The target is a DinB-like domain-containing protein from Sporidiobolaceae.

Target sequence: MAGIAAAEGIANAVNDSDNPSEVLYLVACHFLSQLENLLQTSVVTDYHLTFTSKLSPGSTIGKHIRHLVDHYRLLLEGLKHSNASSSSSSSSSQPPLLVDYDVRTRNQEAETSHAACLESVRILRDRITQETGEGKAVDPERIVRLKATTPVQVEVGTTFARELWFASFHAVHHFALLRVIATGELGLDVAKDFGVAPSTLVHRQEDKEESKGLSKL

Starting binder sequence: SSKLQIEQEQKIINQILDILFKAYRAKRKSKNPKAYRKIIRKAFRKLNKLERKLRKAKSDEERKEILKKAKDLKKEVKSELKKLEEKE

Predicted complex (target, then binder):
């Protein structure tokens, strides 16, 4: 139910925007702020990060956070590589962004070191803040070519806004698993609204106020 | 620097983001969507500046001052949206 409400809220906000990427950056900042809070108040040790889940073998809090962060980071790095090669022809058409979510994991330390994990979240927040600077906008329809290099090399076409949207929905799933491990297996105290999208919170508050019988007595 | 302080900071940030998402939804039904977008972009820029300051904060007193500015931002955004809604 919460995941469905979050998905609907995000989709509604995106559909109403002149630049869906702006809304999706807002969503990303929300999730990253929640991750930073989690790492500062609940999941505070290397042991917490590396605890291997018995409910999902091979799964750890550190891996879920790295995968979430990497999904956003690798998408945004596609912009960086495109900009570096945009000294190309005077053609008015922009080349596709090349994104490979299977690129060699460079920040394995972030899975096992609390300091590295927190730093990776903060670096991504800073990167997204740069993308929201005044006068800066990625065309949400900018073509993205996804490369899958394992086991077979495949390229799939999509758009920047769609990929940013997918990153946000996949973050919801990682948050659900993070909560299960942190609260269910480690017994940690995690904020009640952890993993709930802002649109869901707004929706729930409006329903609550109406149901309180504000019949305008 | 305490857990309580960090939770209060997260709470106010989330409340501001909730207001901005609510404003995006109201923009859909508005005769003046550009005015809504202007308020949202301004507030988001200010929020991002406050979050950067929190990361750089060296003391609990400094964090407390930034939290106060975040609460003021929340009030400012609500006031601007209310004025815009009343013009509808």
């Amino acid at each position: 139910m919460a995941g469905i409400a979050a998905a609907e809220g995000i989709a509604n906000a995106v559909n109403d925007s002149d630049n869906p990427s702006e809304v999706l950056y807002l969503v990303a900042c929300h999730f990253l702020s929640q991750l930073e809070n989690l790492l500062q108040t609940s999941v505070v040790t290397d042991y917490h990060l590396t605890f291997t889940s018995k409910l999902s073998p091979g799964s750890t809090i550190g891996k879920h956070i790295r995968h979430l962060v990497d999904h956003y980071r690798l998408l945004l790095e596609g912009l960086k590589h495109s900009n570096a090669s945009s000294s190309s022809s005077s053609s008015s058409s922009q080349p596709p962004l090349l994104v490979d979510y299977d690129v060699r994991t460079r920040n394995q330390e972030a899975e096992t070191s609390h300091a590295a994990c927190l730093e990776s979240v903060r670096i991504l927040r800073d990167r997204i803040t740069q993308e929201t600077g005044e006068g800066k906008a990625v065309d949400p329809e900018r073509i993205v070519r996804l490369k899958a290099t394992t086991p077979v090399q495949v390229e799939v076409g999509t758009t920047f806004a769609r990929e940013l949207w997918f990153a946000s929905f996949h973050a919801v799933h990682h948050f659900a698993l993070l909560r299960v491990i942190a609260t269910g297996e480690l017994g940690l105290d995690v904020a009640k609204d952890f993993g709930v999208a802002p649109s869901t919170l707004v929706h729930r508050q409006e329903d609550k106020e109406e149901s309180k019988g504000l019949s305008k007595l | 620097s305490s857990k309580l302080q960090i939770e209060q900071e997260q709470k106010i940030i989330n409340q501001i983001l909730d207001i901005l998402f609510k404003a995006y939804r109201a923009k859909r039904k508005s005769k003046n969507p550009k005015a809504y977008r202007k308020i949202i972009r301004k507030a988001f820029r200010k929020l991002n500046k406050l979050e950067r300051k929190l990361r750089k904060a060296k003391s609990d007193e400094e964090r407390k001052e930034i939290l106060k500015k975040a609460k003021d931002l929340k009030k400012e955004v609500k006031s601007e949206l209310k004025k815009l809604e009343e013009k509808e």

All structures and outcomes described here are computed predictions, and none comes from an experiment.

What do L17I, L20F and Y24R do in the starting binder's first helix? The modelled interface deteriorates. The original L17 and Y24 rest against target H30 and V23, while L20 grazes target L26. The variant cannot be placed reliably on the target, so there are no new contacts to explain the result. The starting design remains the parent sequence, the best design so far and the basis for the next round.

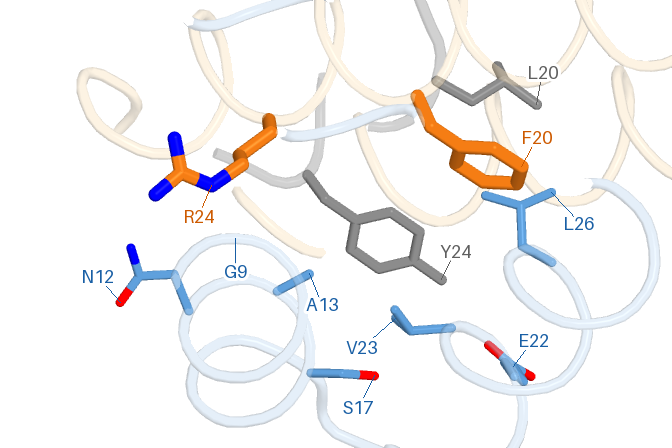
Binder Y24R and L20F laid onto the earlier pose near target V23 and L26, with old side chains gray, new ones orange and target residues blue. Only one of the repeated predictions is pictured each time, with dashes for its possible hydrogen bonds; the text goes by what most predictions agree on, which may be fewer bonds.

How does the binder fare with L17Y and Y24W in helix 1 and R55Y in helix 2? Predicted affinity increases greatly, and all three mutations are kept. Y17 reaches target C29 as well as H30, and W24 stays against target V23. R55 forms a salt bridge with target D126 but lies near the positive R122 and R125, whereas Y55 leans on target R122 and hydrogen-bonds to E119. Broader aromatic contact and less repulsion may both help.

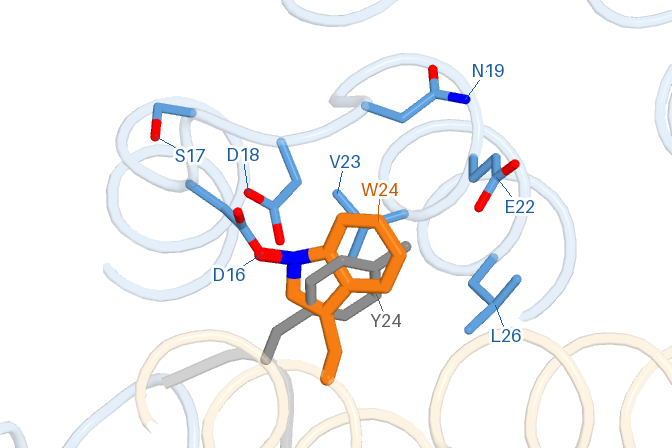
Binder Y24W beside target E22, V23 and L26.

What follows from A23G in helix 1 and N48K in helix 2? The pair is predicted to be damaging and is dropped. Binder position 23 has no lasting target contact either way, though glycine may loosen the helix. K48 still touches target T129 but loses asparagine's hydrogen bond to target R125, which its positive charge may also repel.

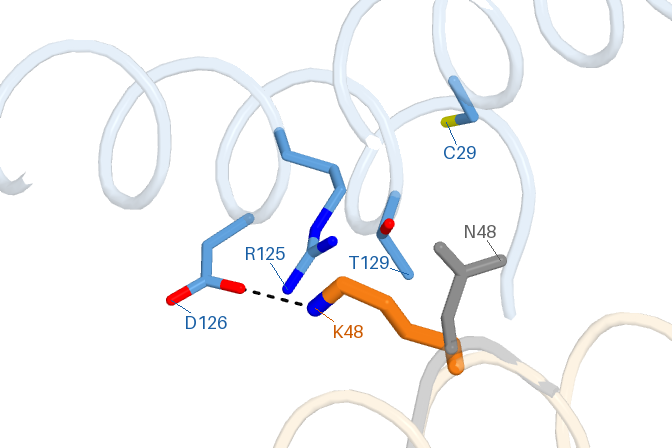
Binder N48K among target C29, R125, D126 and T129.

Where do Y17H, R25I and L81V lead? This variant is expected to be a weaker binder, so the parent sequence stands. H17 hydrogen-bonds to target H30 but gives up tyrosine's contact with target C29. Binder position 25 only skims the target before and after, and position 81, in helix 3, makes no steady contact. The smaller ring at 17 is a plausible cause, but is not tested alone.

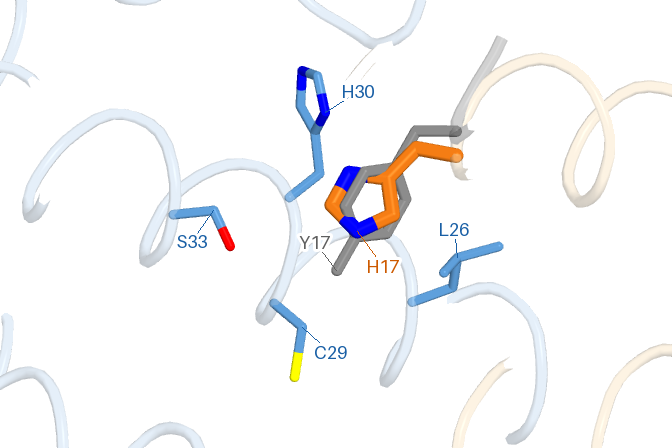
Binder Y17H near target C29, H30 and S33.

What happens with F21I in helix 1 and R52F in helix 2? The modelled interface improves, and both join the parent sequence. I21 retains target V23 and L26 but lacks phenylalanine's reach to V27, H30 and P198. F52 trades a salt bridge with target D126 for contact with R122. Elsewhere, binder Y17 and W24 gain target S33 and P20, respectively, suggesting that helix 1 settles more snugly.

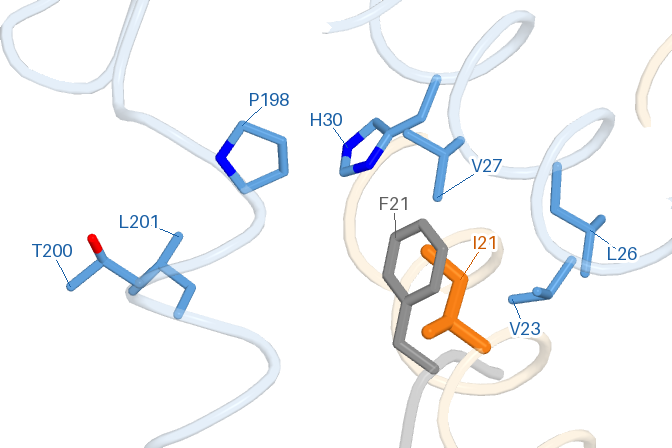
Binder F21I with target V23, L26, V27, H30 and P198.

What does Q10F, in helix 1, do on its own? Predicted affinity decreases, and the mutation is set aside. Q10 hydrogen-bonds to target S33 and touches N37. The phenyl ring lies against target S33, E36 and N37 but cannot make that bond, so this polar patch appears to prefer a polar partner.

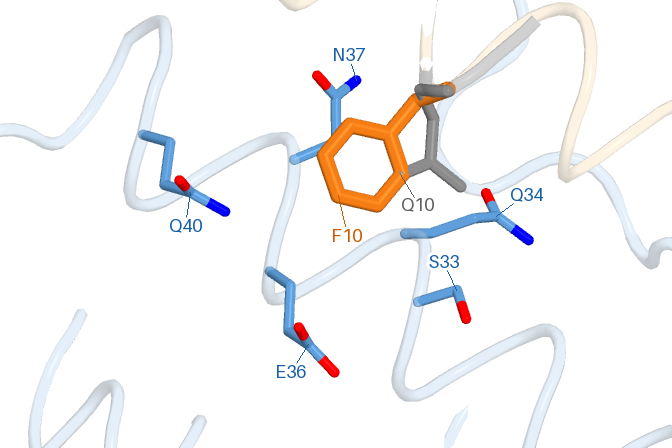
Binder Q10F facing target S33, E36 and N37.

How about K3R in helix 1 with K56F in helix 2? They are predicted to be severely damaging and are not kept. R3 preserves lysine's contacts with target T41 and D189 and adds hydrogen bonds to their backbones, while F56 makes a new contact with target R122. Binder Y17 and E85 lose target S33 and L214, respectively, but the contacts do not readily explain so large a decline.

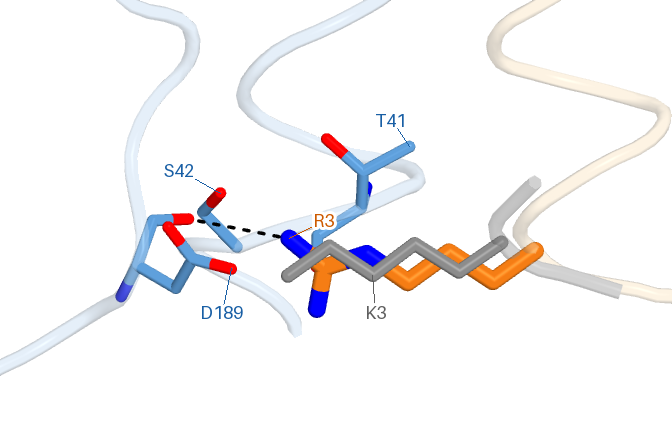
Binder K3R near target T41, S42 and D189.

What if Q10F is paired with F44L in helix 2? The modelled interface deteriorates sharply, leaving the parent sequence in place. F10 again lacks the hydrogen bond to target S33. F44 spans target Y25, L26, C29, T129 and T132, of which leucine reaches only L26 and T132. The binder also shifts, perhaps because both helices lose some grip at once.

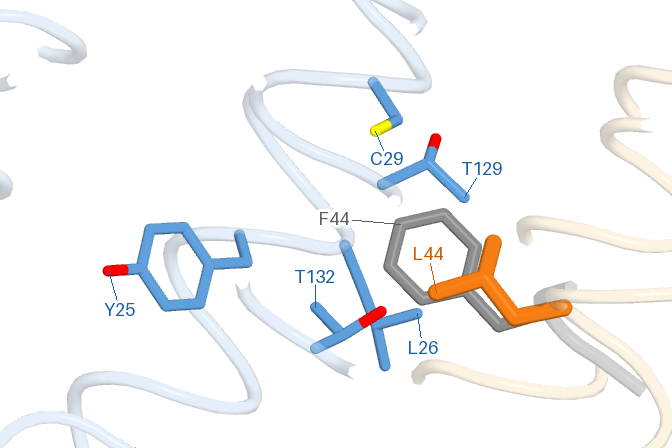
Binder F44L amid target Y25, L26, C29, T129 and T132.

And if Q10F comes with K3R? The result is expected to be a much weaker binder and is discarded. It docks differently: R3 meets target V14 in place of T41 and D189, and F10 leaves target S33 and N37 for a largely hydrophobic patch including F31, F169 and V172. These contacts apparently do not make up for the original arrangement.

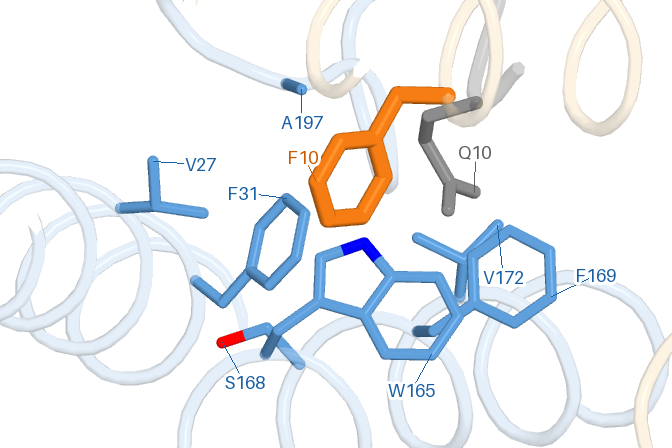
Binder Q10F near target F31, F169 and V172, with the old binder laid onto the new pose.

What comes of combining Q10F, P33M and F44L? Predicted affinity decreases steeply, and none is retained. The binder again sits differently, with F10 against target F169 and A197, and L44 against target L55, away from their former partners. In helix 2, M33 loses proline's contact with target S17. Every round containing Q10F fares worse, though its share of this loss cannot be separated out.

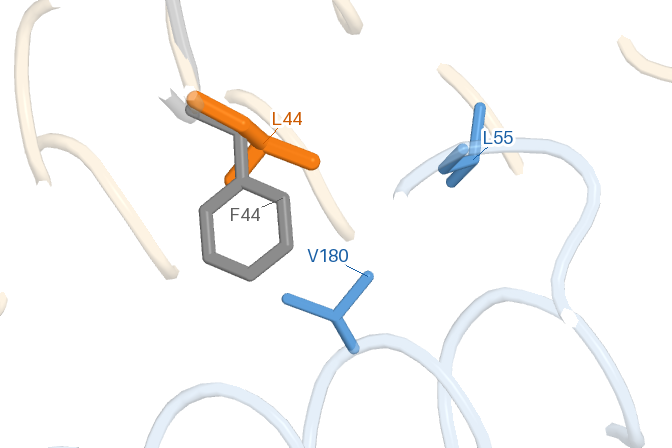
Binder F44L near target L55 and V180, with the old binder laid onto the new pose.

What is the effect of F52N alone? It is predicted to be advantageous and enters the parent sequence. Where phenylalanine simply rests on target R122, asparagine hydrogen-bonds to target R122, R125 and D126. An amide both donates and accepts hydrogen bonds, which probably suits this patch of mixed charges.

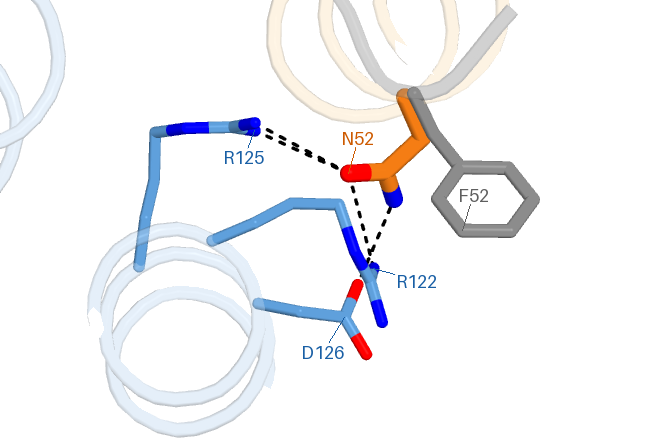
Binder F52N beside target R122, R125 and D126.

How do D18E in helix 1 and R45V and E51Q in helix 2 compare with the parent sequence? They are predicted to be tolerated, with no clear gain, and are not adopted. Binder positions 18 and 45 remain at the fringe of the interface. Q51 keeps the hydrogen bond to target S33 while shedding both a salt bridge with target R125 and a like-charge pairing with target E36, changes that may cancel.

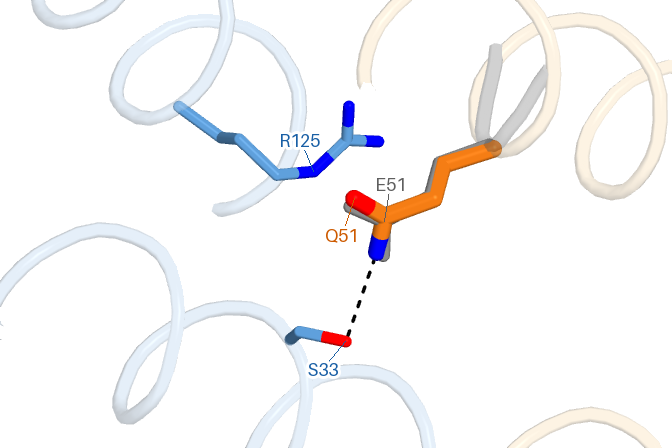
Binder E51Q with target S33 and R125.

What does F44L do alongside K27S in helix 1? Predicted affinity is about level, so the parent sequence stays. S27 loses lysine's salt bridge with target E22 and its hydrogen bond to the backbone of target S17. L44 again reaches only target L26 and T132. The lost contacts seem dispensable in this design, which has both Q10 and N52.

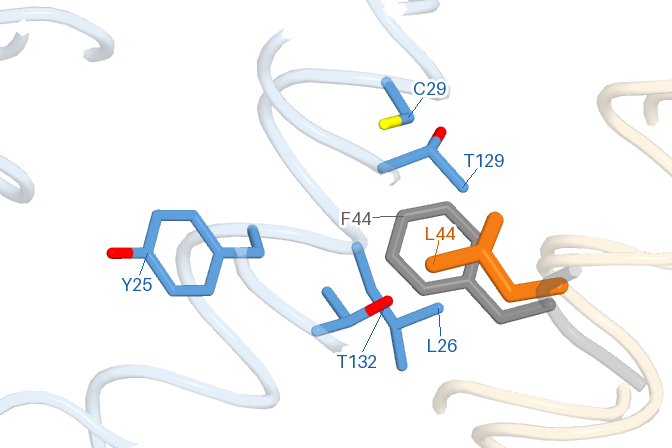
Binder F44L near target Y25, L26, C29, T129 and T132.

What results from R25H in helix 1 and E51P in helix 2? The modelled interface deteriorates, and neither is kept. H25 still touches target T200 but loses arginine's hydrogen bonds to target S199. P51 gives up the bond to target S33 and the salt bridge with target R125. Binder N48 and Y55 also lose hydrogen bonds, as might happen if proline distorts their helix.

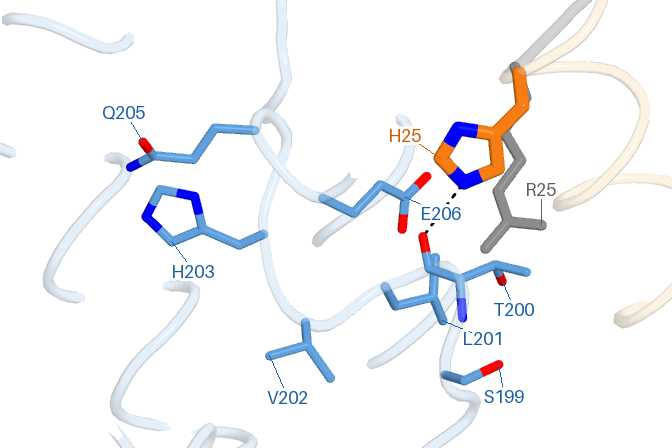
Binder R25H near target S199, T200 and H203.

Does reversing a charge with R45D matter? The mutation is predicted to be tolerated, with essentially no change, and is not carried forward. R45 only brushes target T129, Q130, T132 and G133, and D45 just grazes T129, so charge probably counts for little at this edge.

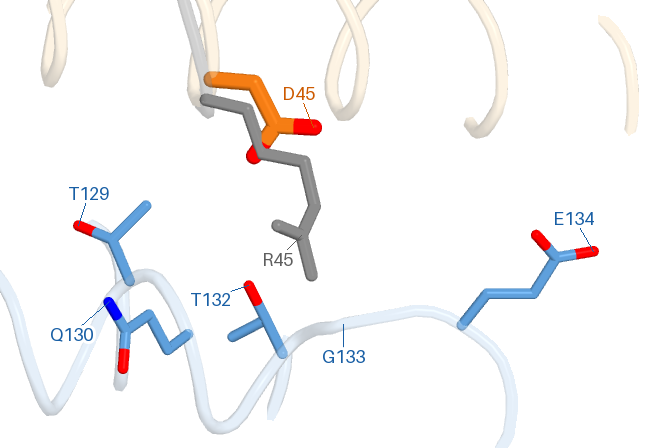
Binder R45D beside target T129, Q130, T132 and G133.

The best design carries L17Y, F21I, Y24W, R52N and R55Y. Its interface is modelled with confidence, and it is expected to be a much stronger binder than the starting design.

Final binder sequence: SSKLQIEQEQKIINQIYDILIKAWRAKRKSKNPKAYRKIIRKAFRKLNKLENKLYKAKSDEERKEILKKAKDLKKEVKSELKKLEEKE

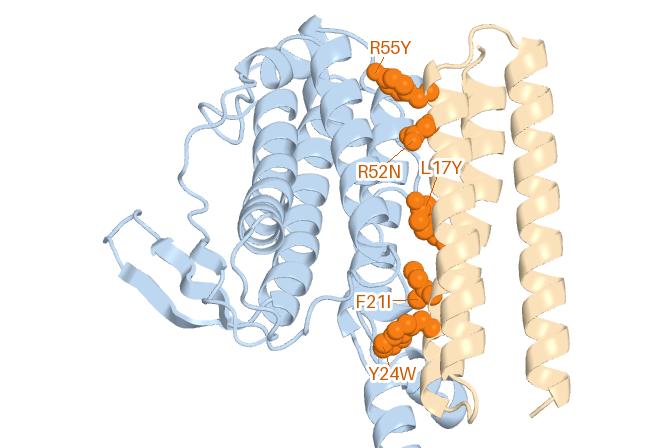
The final complex, with the target pale blue, the binder pale orange and side chains that differ from the start as orange spheres.

For this target, the predictions favor two contacting helices that combine nonpolar packing with well-placed hydrogen bonds. On binder helix 1, that means an aromatic Y17 against target C29, H30 and S33, a compact hydrophobic I21 against V23 and L26, and a broad W24 over V23. On helix 2, they favor a neutral aromatic Y55 by target E119 and R122. Each arrives with other mutations, so its individual value is inferred. The clearest evidence is for amides: binder Q10 at target S33, and binder N52 at target R122, R125 and D126, each outperform phenylalanine. Binder N48 and R25 appear to add useful hydrogen bonds.

The predictions leave room for change at binder positions 18, 27 and 45, and allow Q51 or L44 in some combinations. They disfavor F10, along with the combinations that introduce G23 and K48, H25 and P51, or R3 and F56, and those that put isoleucine or histidine at position 17.